Client: A phenylalanine on a helix of my target, the protein ArsC, stands at the binding site near a proline-rich loop.

The target sequence is: MVKVLFLCVHNSARSQMAEAFCKKYGEGKFVAESAGLEPGKLNPYVVRAMAEVGIDISKNATKSVFDFHNEGRTYNVVVTVCSKEAAERCPIFPGAPITLHWPFDDPSSFKGTDEEIMQKVRSVRDAIEQKVMEFVSQWPRVSE

My starting minibinder, 81 residues long, is: GNNEESLSEEVRRRGFVLMFRVLRRYYEKGGDEALFENEEKIIREFKKMAKEEGLSDEEIKKLEEILKRMLEEFRRAYEAQ

The two are predicted to dock like this:
């Protein structure tokens, strides 16, 4: 099975969604995990948005990329999902033969009413879902 | 300070953020190979940043050992592919 690691800064939103979609669409072919540089609090808007598409991430831990390194974990593919603005704080995970960079907007930065924030989160969710579906379907061919 | 010989969680977290900041700068320019070709520079830059952030010499020495192990693990993973 292909081991995939999704990385963002806090592991509270984007990398969690990417992991969940990869588990769903990559079942039987992929083992997906996610981590962050500075583990944060799971984003409640993201939990709600994922529940709308039938995926419960409410009990997921936010995880440290340091702990993954210290535990000796290795991956075939590492995917960063940090926004371009957060590039300086985006973690690395050297040693994987394939490294991909899929920038997405950071849900923690969204402002507005509850519904306005949810609409922005759904947009990011759907973009991540589409990208993950393409990745799984095109494997072993990969593109940025 | 801390009478224990182990690092506190806060010191570890601060140290790792600094480590990854240095590692990322080299990794962006030359990937895995840049990390191995610049190990001494990476360690030196990390220690300077950690001192500027107020970490003690004892804390920095322990974090340096962790960074060295991380670099060795990165090398082994790269060589295994």
């Amino acid at each position: 099975m292909v081991k995939v690691l999704f990385l963002c800064v806090h592991n509270s939103a984007r990398s969690q969604m990417a992991e969940a979609f990869c588990k769903k669409y990559g079942e039987g072919k992929f083992v997906a995990e996610s981590a962050g540089l500075e583990p944060g609090k799971l984003n409640p808007y993201v939990v709600r948005a994922m529940a709308e598409v039938g995926i419960d991430i409410s009990k997921n831990a936010t995880k440290s990329v340091f702990d993954f390194h210290n535990e000796g974990r290795t991956y075939n593919v590492v995917v960063t999902v940090c926004s371009k603005e957060a590039a300086e704080r985006c973690p690395i995970f050297p040693g994987a033969p394939i490294t991909l960079h899929w920038p997405f907007d950071d849900p923690s930065s969204f402002k507005g009413t509850d519904e306005e924030i949810m609409q922005k989160v759904r947009s990011v969710r759907d973009a991540i879902e589409q990208k993950v579906m393409e990745f799984v379907s095109q494997w072993p061919r990969v593109s940025e | 300070g801390n009478n224990e010989e182990s690092l506190s969680e806060e010191v570890r977290r601060r140290g790792f953020v600094l480590m990854f900041r240095v590692l990322r700068r080299y990794y962006e320019k030359g990937g895995d190979e840049a990390l191995f070709e610049n190990e001494e520079k990476i360690i030196r830059e990390f220690k300077k940043m950690a001192k500027e952030e107020g970490l003690s010499d004892e804390e920095i020495k322990k974090l340096e050992e962790i960074l060295k192990r991380m670099l060795e693990e990165f090398r082994r993973a790269y060589e295994a592919q």

How do they meet?

Consultant: All structures and binding effects here are computed predictions, not measurements. That phenylalanine, target F66, lies against binder F16, I66 and M70. The binder's second helix also sets F20, R24 and Y27 along the target's C90 to P94 loop, while its fourth helix brings F74 to target H69 and P94.

Client: Take R21Y/R24K. Binder R21 has no stable partner, while R24 hydrogen-bonds to the target's A87 backbone and touches E88, C90 and I92. Is this candidate predicted to bind more strongly than the start, or more weakly?

Consultant: More strongly, so it becomes the working design. K24 hydrogen-bonds to the backbones of both A87 and C90, and Y21 grazes target R89. Lysine's amine may suit those backbone carbonyls, though neither swap is tested alone.

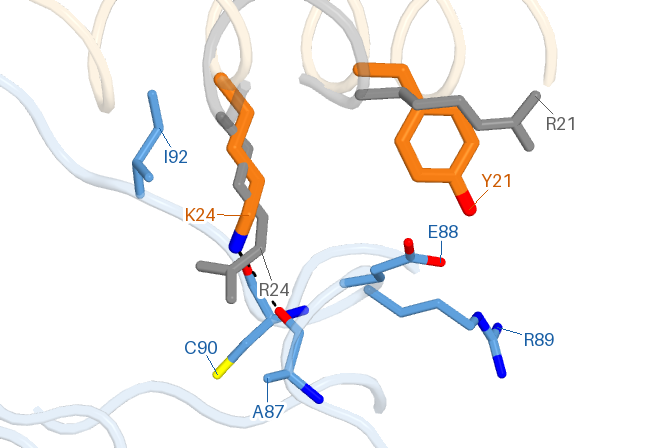
R21Y/R24K beside target A87, E88, R89, C90 and I92, with old side chains gray, new ones orange and target residues blue. Here and below, any dashes link polar atoms that lie close in one sampled model; a bond that most other predictions lack is treated as absent in the text.

Client: Binder E9 has no lasting target contact. Sort E9Y into a predicted bin: stronger, weaker or no change.

Consultant: Weaker, so E9 stays. The candidate cannot be placed reliably, leaving no contacts to explain why.

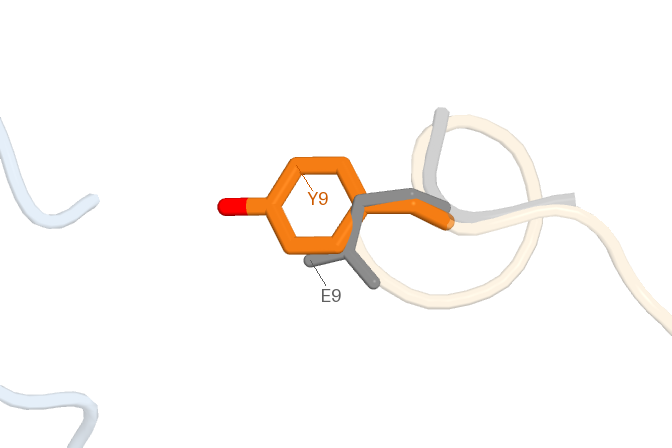
E9Y laid onto the earlier design's pose, with no target residue close enough to draw.

Client: Binder D32, in the third helix, hydrogen-bonds to the target's G95 backbone. Which direction does predicted binding move with D32F?

Consultant: Sharply downward, with no dependable pose. Phenylalanine cannot make that bond, and its bulk may fit poorly beside the loop.

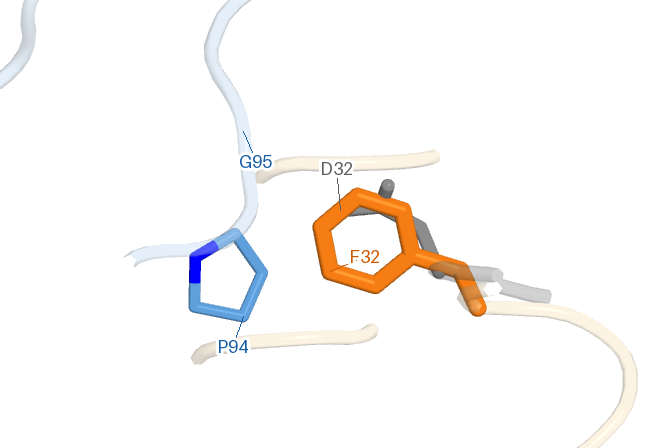
D32F near target P94 and G95.

Client: Y27V/D32W replaces that aspartate along with binder Y27, which rests on target I92 and P94. Stronger or weaker in the model?

Consultant: Much weaker, and its placement is uncertain. Valine may fall short of the loop, and tryptophan cannot accept aspartate's hydrogen bond. Either could matter.

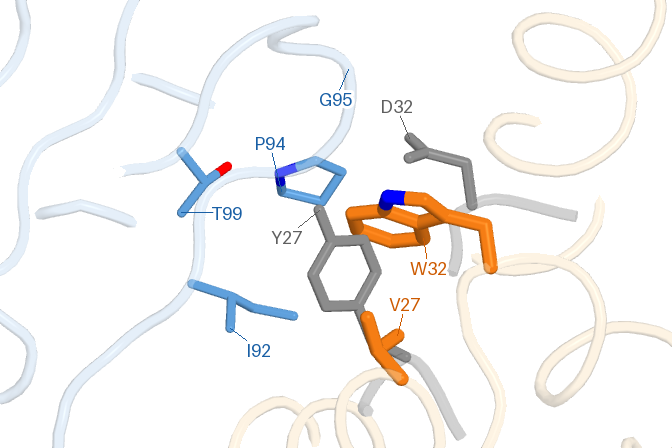
Y27V/D32W near target I92, P94, G95 and T99.

Client: F20D/Y27R changes that tyrosine and binder F20, which touches target L37, F66 and I92. Which bin does the prediction choose?

Consultant: Much weaker, without a settled pose. Putting charges against these nonpolar surfaces probably costs both packing and hydration.

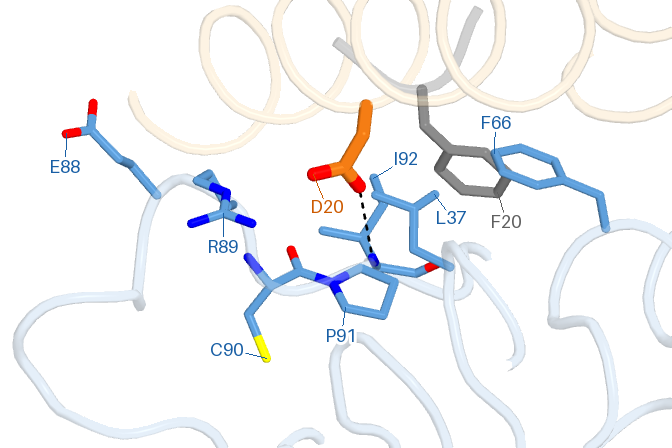
F20D among target L37, F66, P91 and I92.

Client: Binder V17 leans on target E38. Where does modelled binding go with V17I?

Consultant: Upward, and the swap is kept. I17 retains E38 and also reaches target L37, so the extra carbon plausibly fills a small hydrophobic gap.

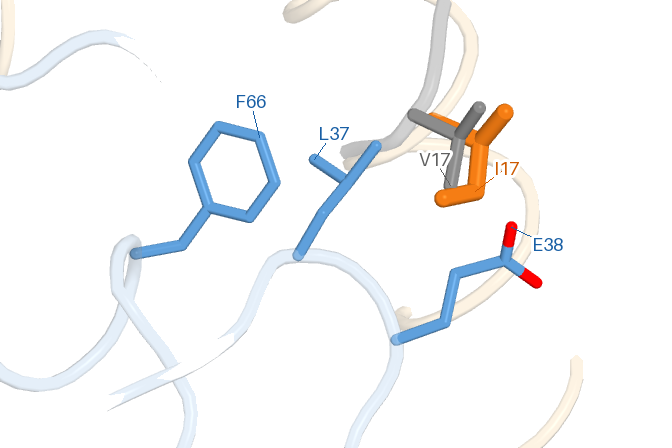
V17I beside target L37, E38 and F66.

Client: With I17 in place, binder E9 still lacks a steady partner. Is E9Y expected to be stronger or weaker than this working design?

Consultant: Weaker. Y9 finds no steady partner either, so the contacts do not explain the loss.

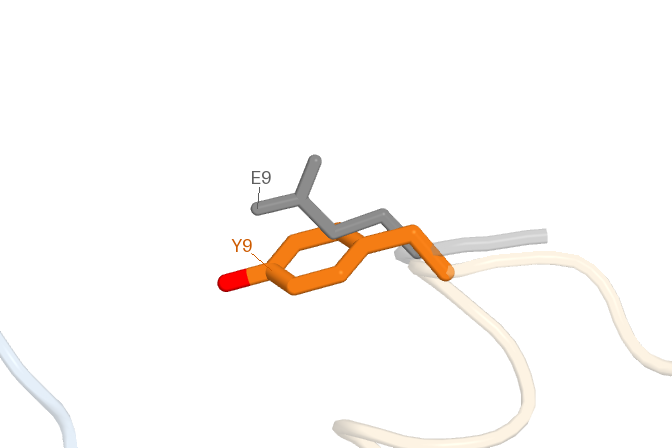
E9Y, with no target residue near enough to show.

Client: Binder A77, in the fourth helix, sits against target G95. How would you sort A77G for predicted binding?

Consultant: Much weaker. G77 has no stable target contact. In this pose, the missing methyl probably costs packing, and glycine also tends to loosen helices.

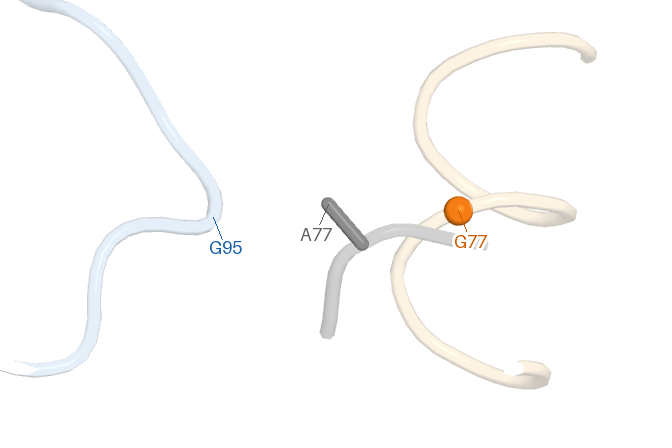
A77G beside target G95.

Client: Binder D32 bonds to target G95, and binder F74 lies against target H69 and P94. Which way does computed binding move with D32L/F74Y?

Consultant: Far downward, with no trustworthy pose. Losing aspartate's hydrogen bond would fit the earlier D32 swaps, but the tyrosine may contribute.

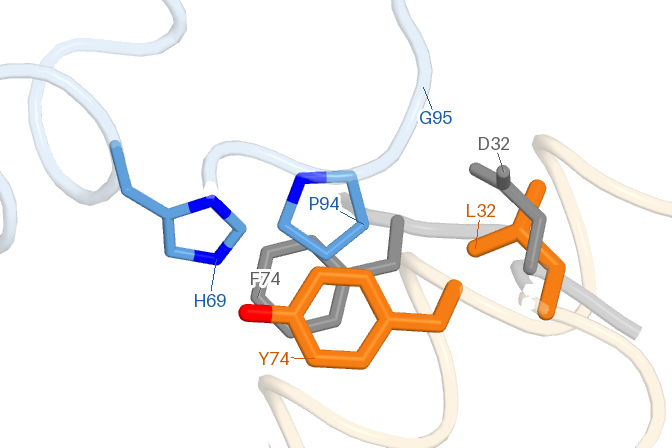
D32L/F74Y near target H69, P94 and G95.

Client: Y27L/A77H changes the binder's ring on target I92 and P94, and its methyl on target G95. Is the prediction stronger or weaker?

Consultant: Much weaker, and the arrangement is unresolved. Leucine lacks the ring's reach, while histidine might crowd the loop.

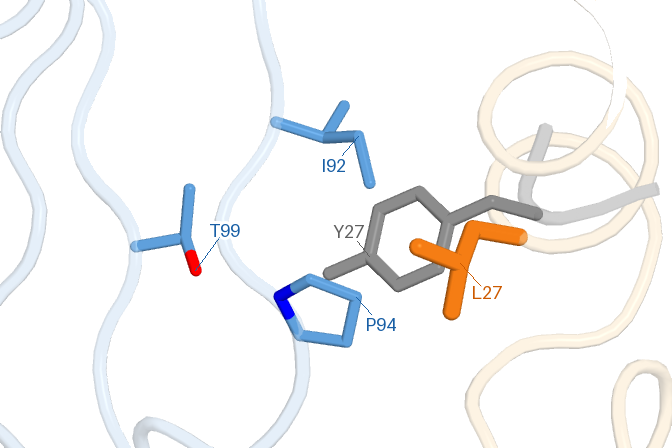
Y27L near target I92, P94 and T99.

Client: Binder F16 presses on target F66, while binder M70 only brushes target F66 and N70. Which predicted bin takes F16Y/M70Y?

Consultant: Much weaker, with no reliable placement. Added hydroxyls and bulk may be hard to accommodate around F66.

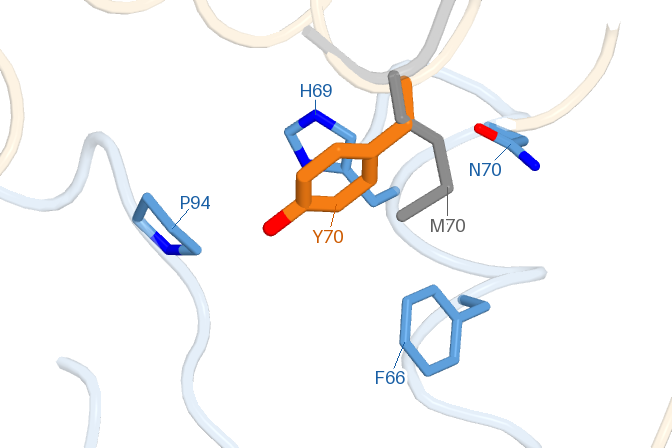
M70Y among target F66, H69, N70 and P94.

Client: Y27S/R69H replaces the tyrosine over target I92 and P94, plus binder R69, which has no regular partner. Where does expected binding move?

Consultant: Steeply downward, and the pose is unclear. Serine probably leaves the loop uncovered, although no candidate changes Y27 alone.

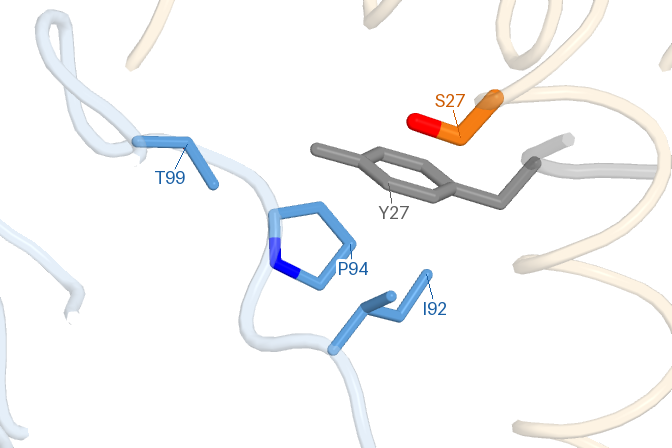
Y27S near target I92, P94 and T99.

Client: Binder L23 skims target I92, and binder F74 meets target H69 and P94. Does L23I/F74Y model as stronger or weaker?

Consultant: Weaker. I23 still skims I92, while Y74 keeps its packing and adds a hydrogen bond to H69. The contacts give no clear cause, but a new hydrogen bond evidently guarantees no gain.

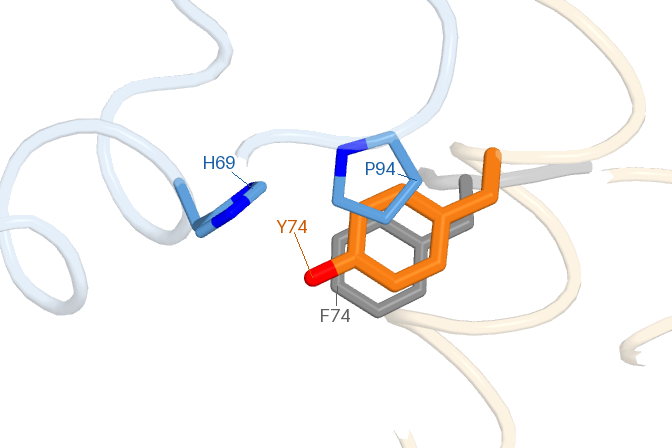
F74Y beside target H69 and P94.

Client: The working design remains R21Y/R24K/V17I, with E9 unpartnered and A77 on target G95. Sort E9Y/A77G: predicted stronger, weaker or unchanged?

Consultant: Much stronger, and both swaps are kept, although each loses alone. The binder shifts, and Y9 now lies on target F66 and hydrogen-bonds to D67. Binder R12 and R13 also reach F66, and F16 gains target V65. G77 lightly touches target G95, A96 and P97.

In exchange, binder I17 leaves target E38, F20 leaves F66, and K24 leaves I92. Perhaps removing the methyl permits a pose that pays off only when tyrosine can anchor it.

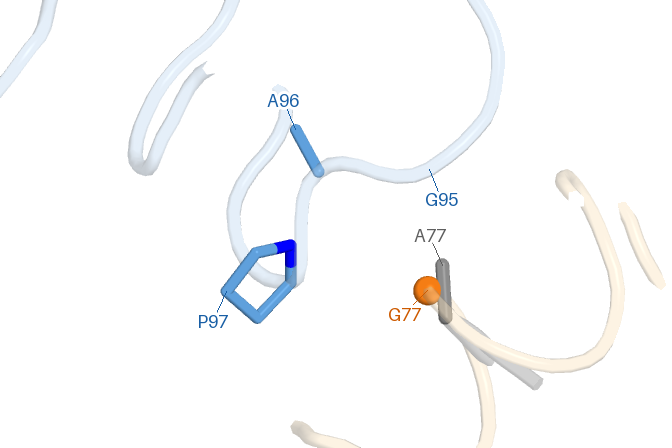
A77G near target G95, A96 and P97, with the old binder laid onto the new pose.

Client: Binder F20 now contacts target L37, R89, C90 and P91, while binder E28 grazes target A87. Which direction does predicted binding take with F20L/E28L?

Consultant: Upward, so both join the working design. L20 keeps L37 and P91, and L28 settles against target A87 and E88. Binder K24 regains I92, and Y27 gains packing and a hydrogen bond with target H101. A smaller residue at 20 may allow closer seating, or removing a negative charge near E88 may help. Their shares are unknown.

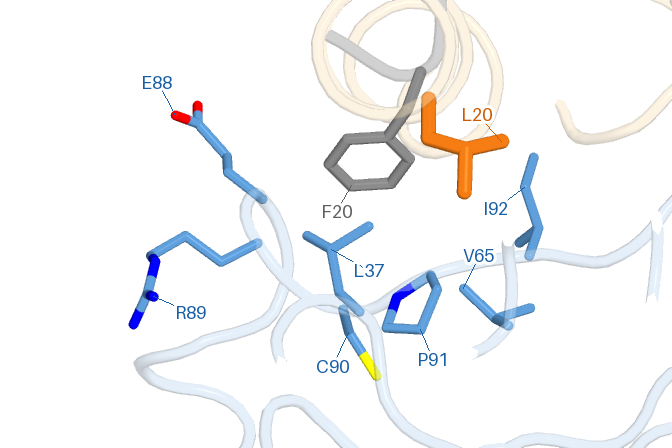
F20L among target L37, V65, P91 and I92.

Client: Binder R12 touches target F66 and hydrogen-bonds to N70, while binder F16 nestles among target V65, F66 and H69. Is R12S/F16E predicted stronger or weaker?

Consultant: Much weaker, with no convincing pose. Serine probably cannot reach arginine's partners, and glutamate puts a charge against a largely nonpolar patch.

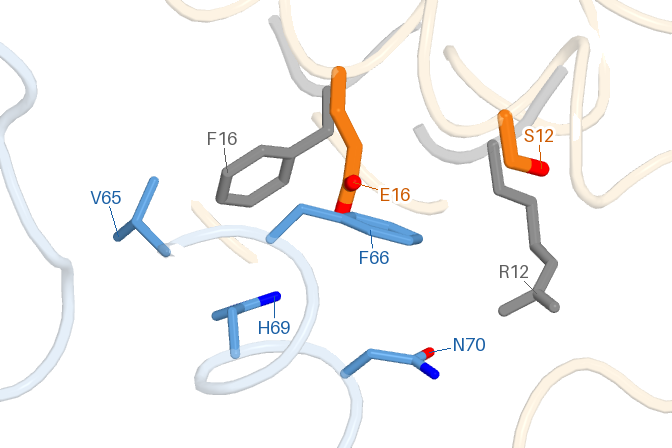
R12S/F16E laid onto the earlier design's pose, near target V65, F66, H69 and N70.

Client: Binder R13 lies along target F66, and binder A80 just reaches target P97. Which bin for R13M/A80F in the model?

Consultant: Much weaker, again without a clear placement. Methionine may not replace arginine against an aromatic ring, or phenylalanine may crowd P97.

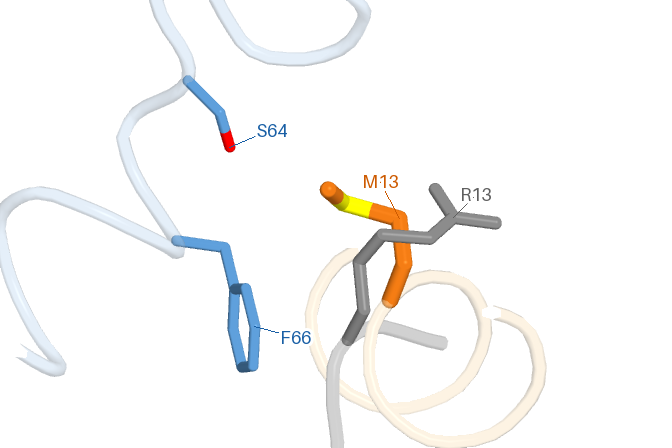
R13M beside target S64 and F66.

Client: Which design comes out best overall?

Consultant: The one carrying E9Y/V17I/F20L/R21Y/R24K/E28L/A77G. It is predicted to bind far better than the start, with a confidently modelled interface.

Its sequence is: GNNEESLSYEVRRRGFILMLYVLKRYYLKGGDEALFENEEKIIREFKKMAKEEGLSDEEIKKLEEILKRMLEEFRRGYEAQ

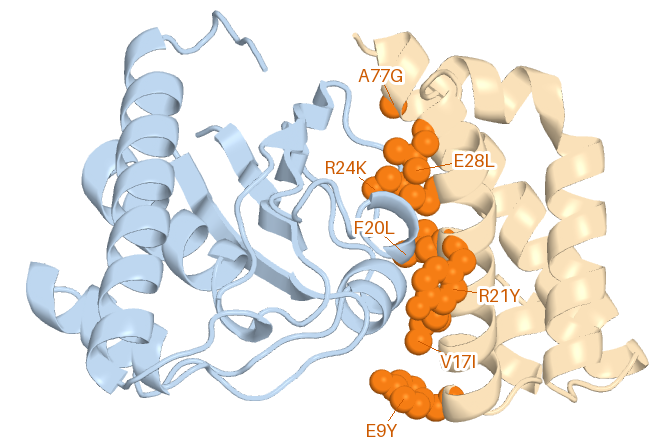
The final complex, with the target pale blue, the binder pale orange and side chains that differ from the start as orange spheres.

Client: So what does this target want from a binder?

Consultant: The predictions favor surrounding target F66 with aromatic rings and arginines: binder Y9, F16, R12 and R13, with hydrogen bonds to neighboring target D67 and N70. They favor aliphatic I17 and L20 against target L37, and L28 against target A87 and E88. Along the loop, they favor K24 bonding to the target's backbone, with the rings of Y27 and F74 covering target I92 to P94. Binder Y9 and G77 are favored only together.

They disfavor candidates that put acids at binder 16 or 20, replace Y27, or add bulk at 70, 74, 77 or 80, though that evidence comes from paired swaps. Hydrophobic replacements for binder D32 are also disfavored, at least in the earlier pose, where it bonds to target G95.